Editing a nanobody against ribonuclease VapC

The surface this nanobody covers on VapC, a ribonuclease from Cyanobacteriota, is mostly helical, with a few adjoining loop residues and a mix of hydrophobic and polar side chains. Every structure and every effect on binding below is computed, a judgment drawn from how a structure predictor rates the interface, and nothing is measured.

The target, possibly one domain of the full protein: MKKALLDTNILSYFLRGELQVVTKLSEYQQFHSNLTFSILTYYEIKSGLLYKDAGKLLQQFEILANGSEILPLDLEIANVASIIYTDLRQRGLLITPIDLLIAASAIQHDCVLITANIKHFQNIFNLEYDNWAAPPLS

The starting nanobody: EVQLVESGGGLVQPGRSLTLSCAASGSISDNDENGWYRQAPGKQRELVAAILRDKTLYADSVKGRFTISRDNAKNSIYLQMNSLRPEDTALYYCARMNIFRPELTYWGQGTQVTVSS

The predicted pose of the binder on its target:
Amino acid sequence: MKKALLDTNILSYFLRGELQVVTKLSEYQQFHSNLTFSILTYYEIKSGLLYKDAGKLLQQFEILANGSEILPLDLEIANVASIIYTDLRQRGLLITPIDLLIAASAIQHDCVLITANIKHFQNIFNLEYDNWAAPPLS
Amino acid sequence: EVQLVESGGGLVQPGRSLTLSCAASGSISDNDENGWYRQAPGKQRELVAAILRDKTLYADSVKGRFTISRDNAKNSIYLQMNSLRPEDTALYYCARMNIFRPELTYWGQGTQVTVSS
Repeated sequence: MKKALLDTNILSYFLRGELQVVTKLSEYQQFHSNLTFSILTYYEIKSGLLYKDAGKLLQQFEILANGSEILPLDLEIANVASIIYTDLRQRGLLITPIDLLIAASAIQHDCVLITANIKHFQNIFNLEYDNWAAPPLS
Repeated sequence: EVQLVESGGGLVQPGRSLTLSCAASGSISDNDENGWYRQAPGKQRELVAAILRDKTLYADSVKGRFTISRDNAKNSIYLQMNSLRPEDTALYYCARMNIFRPELTYWGQGTQVTVSS
């Protein structure tokens, strides 16, 4: 099973105990001991929990984050992101800067991006993605 | 440290029923996902059923035949297996993962289920 980069919406489902995402993560843990997400996902989750004054869930998120691999931004990711930006802008398909940088992080680290927002990412070349929150086929 | 011990496996004929039990050394919390997995020879370990906070999820191959349940007072998880088929033959494992500490997932030793005429 390839290393996964969890985006903000998937990690939010996991934190709420959405069983379909939790079971996918349990299967993933057989191959990868730590979760991986971007520093941008950390920012989005923490800022949202602080805004909602969700102190208990914030403490639980910090525990999860402490056991996780959090990928920083660097010059290599910024270079990848700039190439994606130019391609998407020329095609009229721009996405938000945060999503663009998360996609660049997945490419740079050779991860599958796990997201519930497939439409945001489907037009990015060389990006592998999947949706662990998708309903079962039946 | 949590220890998980499976029991209830055995040899059964197709169409019969079997109940697996998973006894845990520690209390089950609302943040613990408990699951049953199985591994047939030469195959990867696969999810059979999972339970978290009174929600359940089943593999498509077992829906309508298997039922997972939890007894918090006994610190136990059960798998009721009805209408057993030869393809259900596998080593069955229980597992527990706390959703806030997923790096600390615990596995049992497994119990063999064999479905054969």

Residues are numbered sequentially along each chain, not by an antibody scheme. Each variant is made from, and compared with, the best design so far, called the current lead.

1. What does M97F do in the binder's CDR3? Its predicted effect is strongly negative, and the starting design remains the current lead. The methionine rests against target F14 and S26. The ring adds target V22 and L25, and binder Y37 gains a hydrogen bond to target S26, but binder P102 loses touch with target F14. That loss may outweigh the gains.

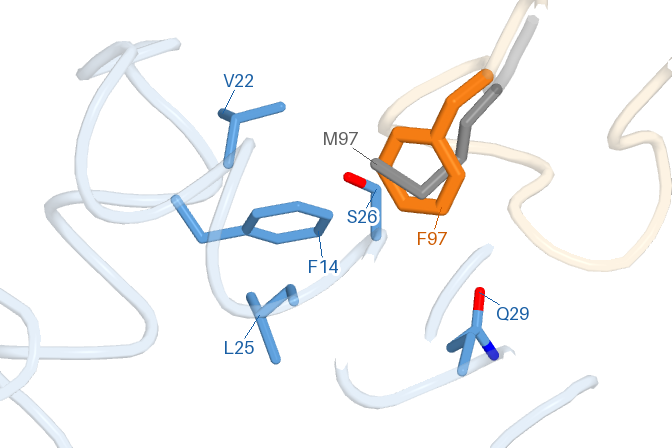
M97F beside target F14, V22, L25 and S26, with the old side chain gray, the new one orange and target residues blue. The close-ups each come from a single predicted structure, whose polar contacts are dashed; the discussion ignores those that don't recur across predictions.

2. How does N31F/E103P, spanning CDR1 and CDR3, fare? It ranks far worse. Binder N31 only grazes target Q60, as binder E103 does target Q29, S33 and G67, yet the variant cannot be placed reliably on the target. Proline might distort CDR3, but neither edit is tested alone.

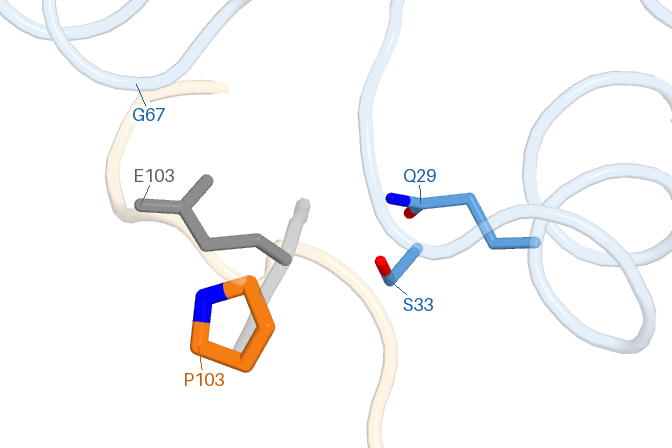
E103P with target Q29, S33 and G67.

3. What follows from L52Y in CDR2? It is predicted to be very harmful. The leucine lies against target G17 and V22, whereas tyrosine yields no trustworthy model of the complex. A larger ring may not fit so near the target's backbone.

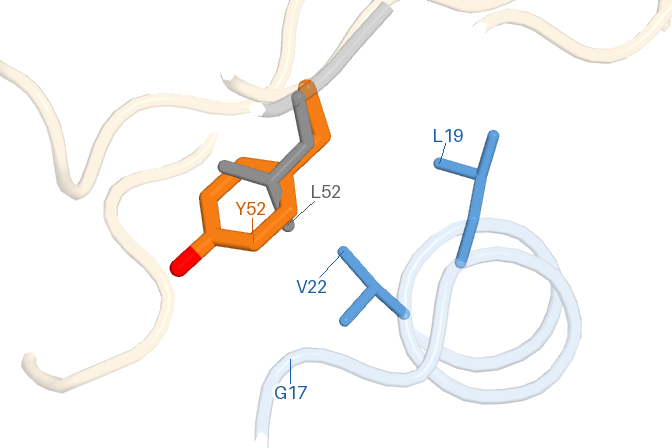
L52Y near target G17, L19 and V22.

4. Where does E103Q leave the design? This CDR3 edit comes out ahead in the prediction and joins the current lead. Like the glutamate, the uncharged glutamine only brushes target Q29, S33 and G67, and it now skims target N34 too. Such faint contacts do not explain the gain.

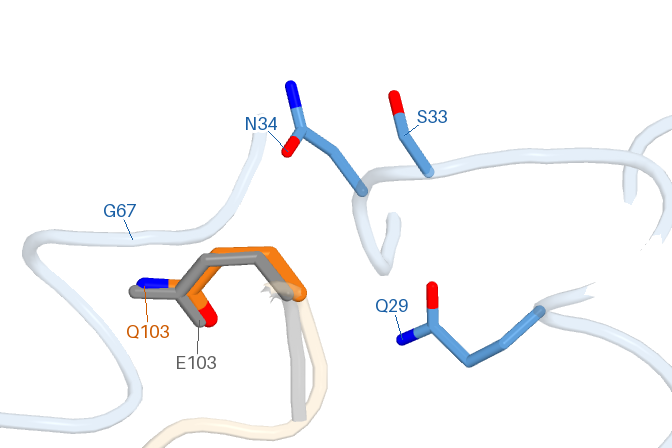
E103Q alongside target Q29, S33, N34 and G67.

5. What happens with N31L/A50G, in CDR1 and CDR2? The variant falls far behind in the prediction. The original residues make marginal contact, binder N31 with target Q60 and binder A50 with target L19 and T23, and the variant has no dependable placement. Glycine may loosen CDR2, though either edit could be responsible.

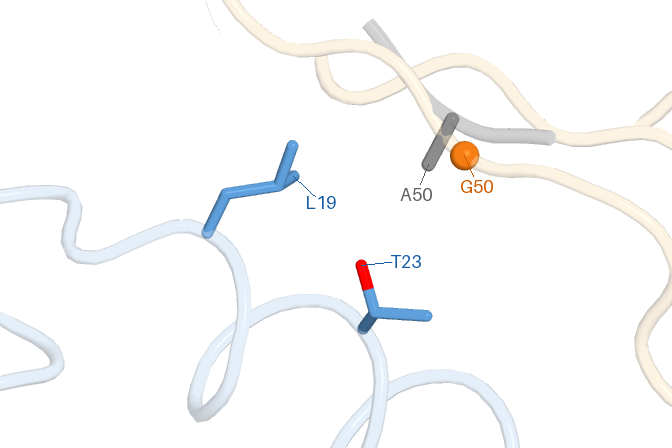
A50G with target L19 and T23.

6. How does E33D in CDR1 compare? It ranks much worse. The glutamate leans on target V22 and hydrogen-bonds to target S26, while with aspartate the binding arrangement is uncertain. Aspartate keeps the charge but is a carbon shorter, so lost reach is a plausible cause.

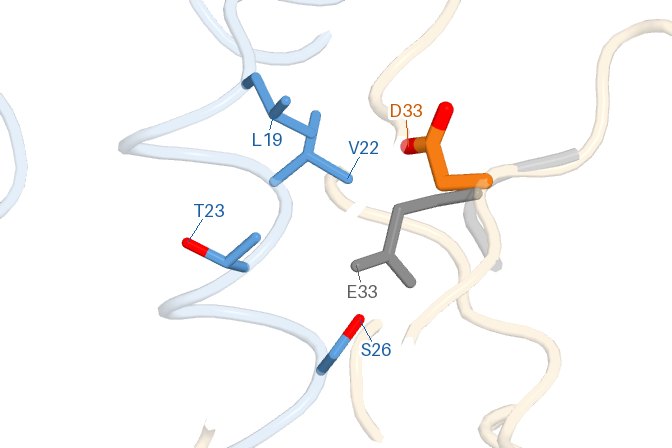
E33D, laid onto the earlier design's pose, with target L19, V22, T23 and S26.

7. What is the effect of E33F/L57H, in CDR1 and CDR2? The predicted effect is positive, and both edits are carried forward. Binder position 33 gives up its hydrogen bond but spreads a ring across target L19, V22, T23 and S26, a partly hydrophobic helix face that probably suits it. Binder position 57 keeps target L19 and trades Q20 for T23. Elsewhere, binder Y37 gains a hydrogen bond to target S26 and replaces binder W107 against target Q30, binder K55 reaches target L19, and binder M97 leaves target F14 and V22. This variant cannot divide the credit between its edits.

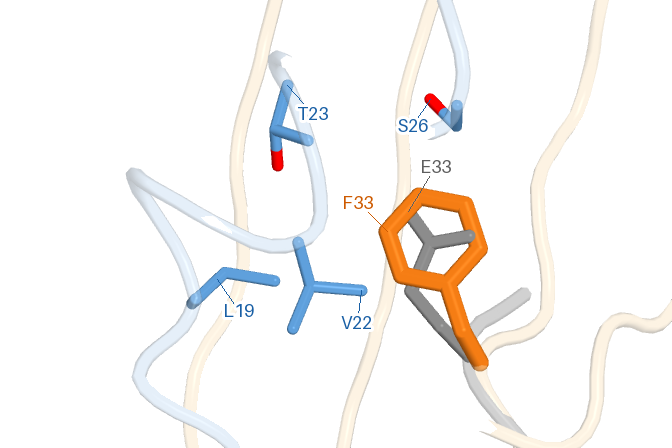
E33F beside target L19, V22, T23 and S26.

8. What does M97F do in this background? It is predicted to be helpful and enters the current lead. The methionine touches target L25 and S26, and the ring extends that hydrophobic cover to target V22. Unlike in variant 1, it stays off target F14, which binder P102 retains. The intervening edits seem to have changed how the ring sits, so an edit's value can depend on its neighbors.

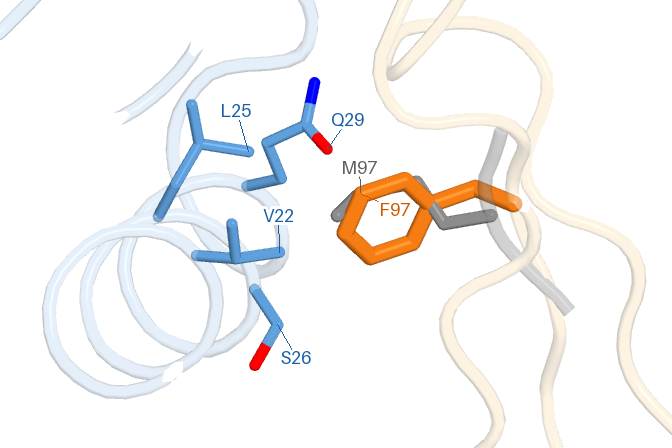
M97F with target V22, L25, S26 and Q29.

9. How does F100Y in CDR3 rank? About the same, so phenylalanine stays. Both rings contact target L15 and Q60, and both residues form a backbone hydrogen bond with target L64. Tyrosine adds hydrogen bonds to target Q60 and the backbone of target L15, which may only repay the cost of taking its hydroxyl out of water.

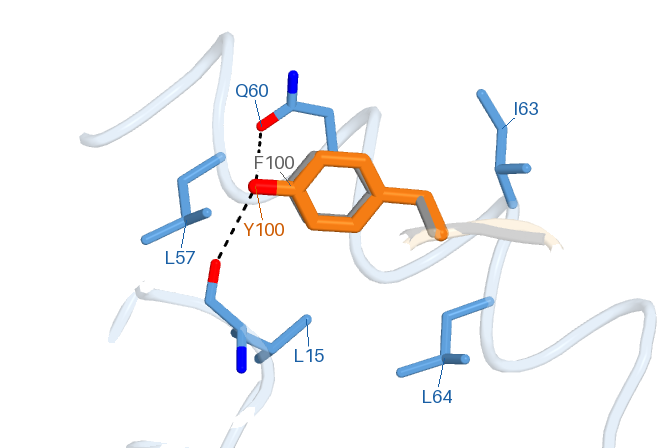
F100Y among target L15, Q60 and L64.

10. What comes of H57K in CDR2? It is predicted to be harmless but brings no gain, and is not kept. Lysine preserves the contacts with target L19 and T23 and adds a hydrogen bond to target Q20, while binder Y37 slips off target Q30. A bond made by so flexible a side chain may be worth little.

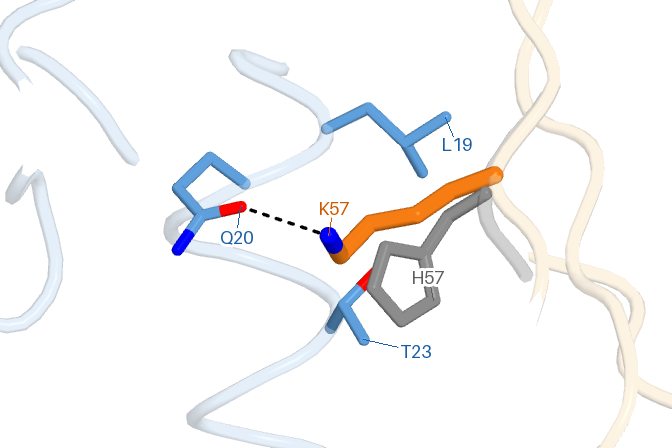
H57K near target L19, Q20 and T23.

11. What does F33A do to the current lead? The predicted effect is large and negative. Where the CDR1 ring covers target L19, V22, T23 and S26, alanine scarcely reaches V22. Binder P102 also loses its backbone hydrogen bond to target Q29, though it still touches that residue. Together with E33D, this suggests that position 33 needs enough size to reach the helix.

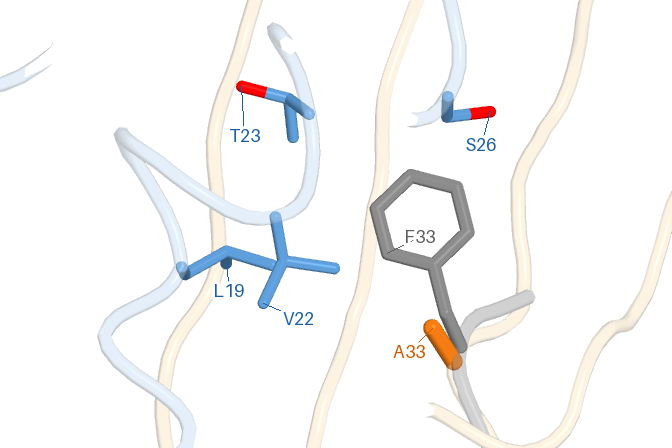
F33A with target L19, V22, T23 and S26.

12. How does H57N turn out? It comes out level in the prediction, and histidine remains. The smaller asparagine holds on to target L19 but lets go of T23. Since histidine, lysine and asparagine rank alike, this CDR2 position appears permissive, hinting that E33F is the more important edit in variant 7.

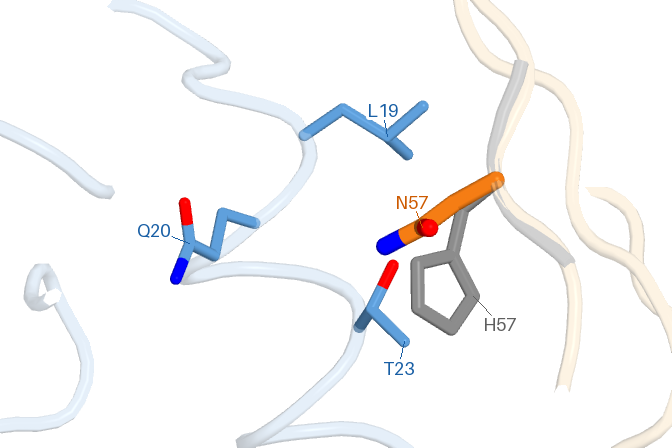
H57N beside target L19, Q20 and T23.

13. What about F100R in CDR3? It ranks worse and is dropped. Arginine hydrogen-bonds to target Q60 and the backbone of target L15, as tyrosine does, but loses the nonpolar contact with L15 and the backbone bond to target L64. The comparison suggests that the ring's fit matters more than added polar bonds.

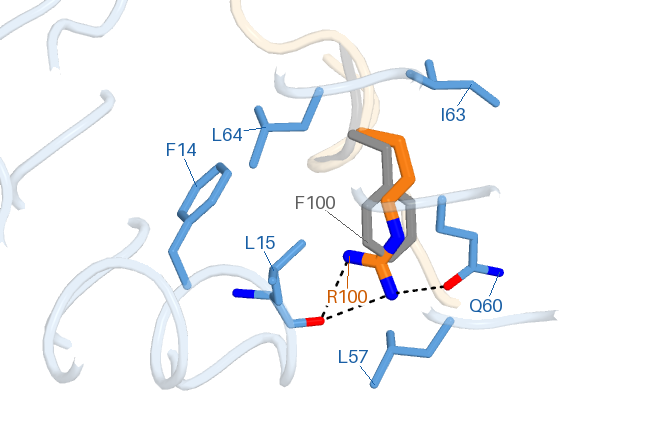
F100R among target F14, L15, Q60 and L64.

14. Where does L52F/I99N, in CDR2 and CDR3, land? Far behind the current lead in the prediction. Binder F52 keeps target G17 but loses the leucine's contacts with target L19 and V22. Binder N99 still touches target F14 and bonds to its backbone, but also leaves V22. Uncovering that valine is a plausible cause, though the edits cannot be judged separately.

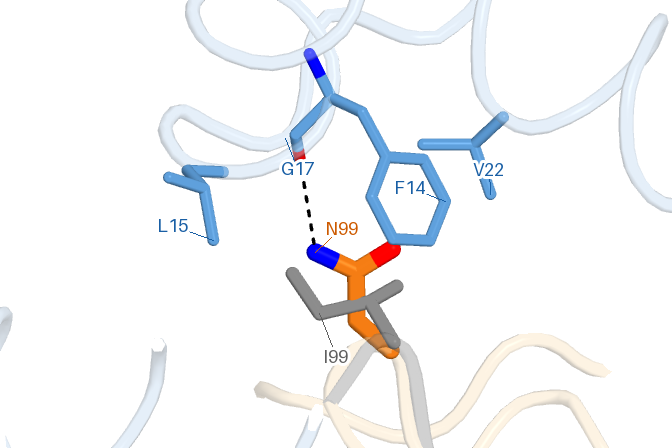
I99N with target F14, L15, G17 and V22.

15. How does the CDR3 pair I99F/R101S perform? It is predicted to be severely harmful. In the current lead, binder I99 nestles against target F14 and V22, and binder R101 lies along target I63. The variant gives no credible complex, so crowding by the ring and loss of the arginine's long chain both remain guesses.

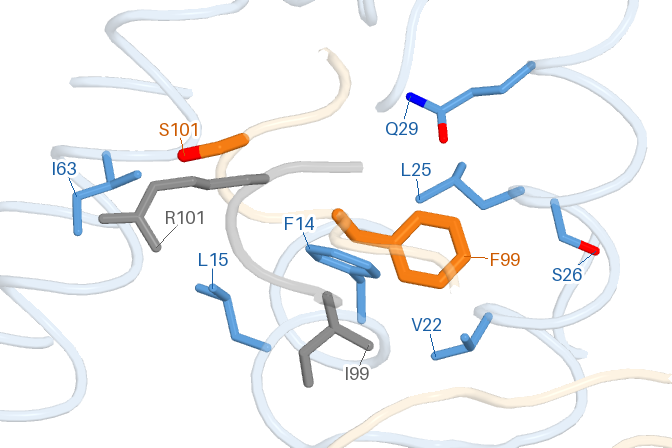
I99F/R101S near target F14, V22 and I63.

16. What results from F97L/P102F, also in CDR3? The variant ranks far worse. Binder L97 keeps target S26 but loses V22 and L25. Binder F102 keeps target F14 and L35 and spreads onto L25, Q29, S33 and N34, yet lacks the proline's contact with target L64 and its backbone bond to target Q29. Framework contacts with target Q30 and F31 also go. Less bulk at 97, a reshaped loop or both could be to blame.

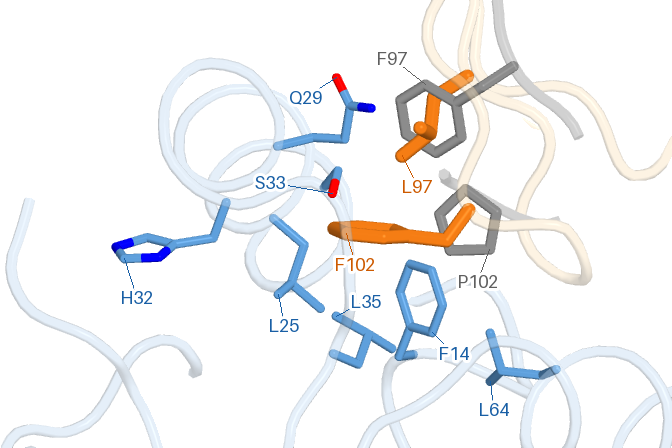
F97L/P102F with target F14, L25, Q29, L35 and L64.

17. What does N31D do in CDR1? Its predicted effect is neutral, and the current lead stands. Asparagine and aspartate both sit at the fringe of target Q60, where a new charge of similar shape apparently matters little.

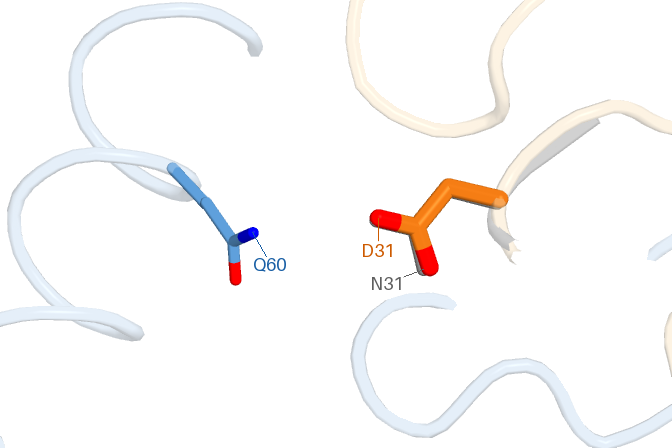
N31D beside target Q60.

18. How does Q103E, restoring the original CDR3 residue, compare? It ranks about level, so glutamine stays. Either side chain rests on target G67, and binder P102 picks up target L25. The advantage seen in variant 4 therefore seems to depend on the background.

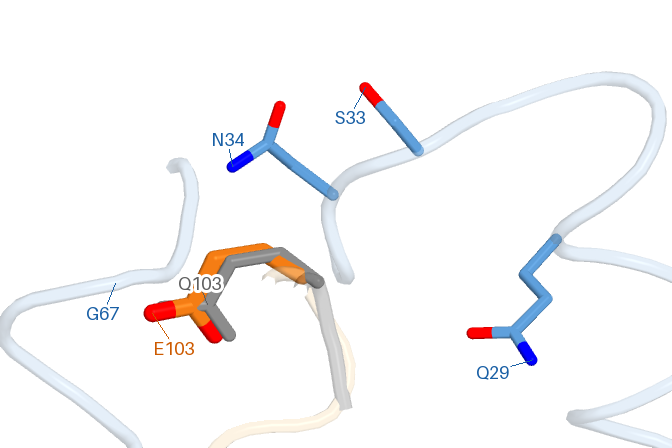
Q103E with target Q29, S33, N34 and G67.

The best design overall is variant 8, which carries E33F/L57H/M97F/E103Q. It ranks far better than the start, and its interface is predicted with confidence.

Its sequence: EVQLVESGGGLVQPGRSLTLSCAASGSISDNDFNGWYRQAPGKQRELVAAILRDKTHYADSVKGRFTISRDNAKNSIYLQMNSLRPEDTALYYCARFNIFRPQLTYWGQGTQVTVSS

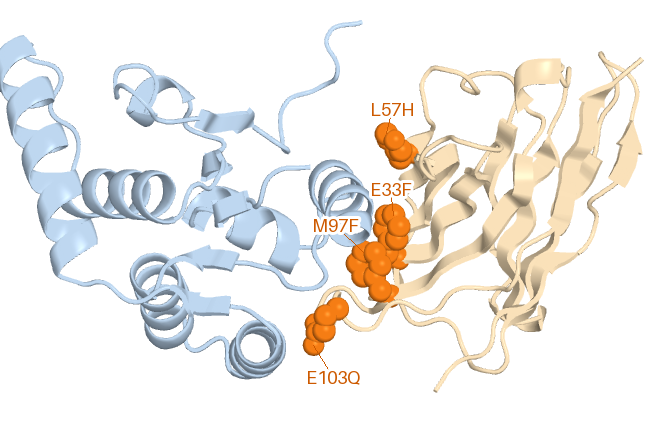
The whole final complex, with the target pale blue, the binder pale orange and the side chains that differ from the start as orange spheres.

For this target, the predictions favor hydrophobic cover of the helix bearing L19, V22, T23, L25 and S26. Binder F33 and L52 supply it, joined by F97, whose ring helps only in the background containing E33F/L57H/E103Q. The framework supports them, with binder Y37 bonding to target S26 and binder R45 to target Q30.

Around target F14, L15 and L64, the predictions favor phenylalanine or tyrosine at binder position 100. They also favor keeping binder I99, R101 and P102, although these are changed only in paired edits. Binder position 57 accepts several polar side chains, and in the best design positions 31 and 103 accept either an amide or its matching acid.

What the predictions disfavor in the binder is a short side chain at 33, arginine at 100, tyrosine and possibly other rings at 52, and edits that uncover target V22. Extra hydrogen bonds at 57 and 100 bring no predicted gain in binding, and at 100 they do not make up for a lost ring.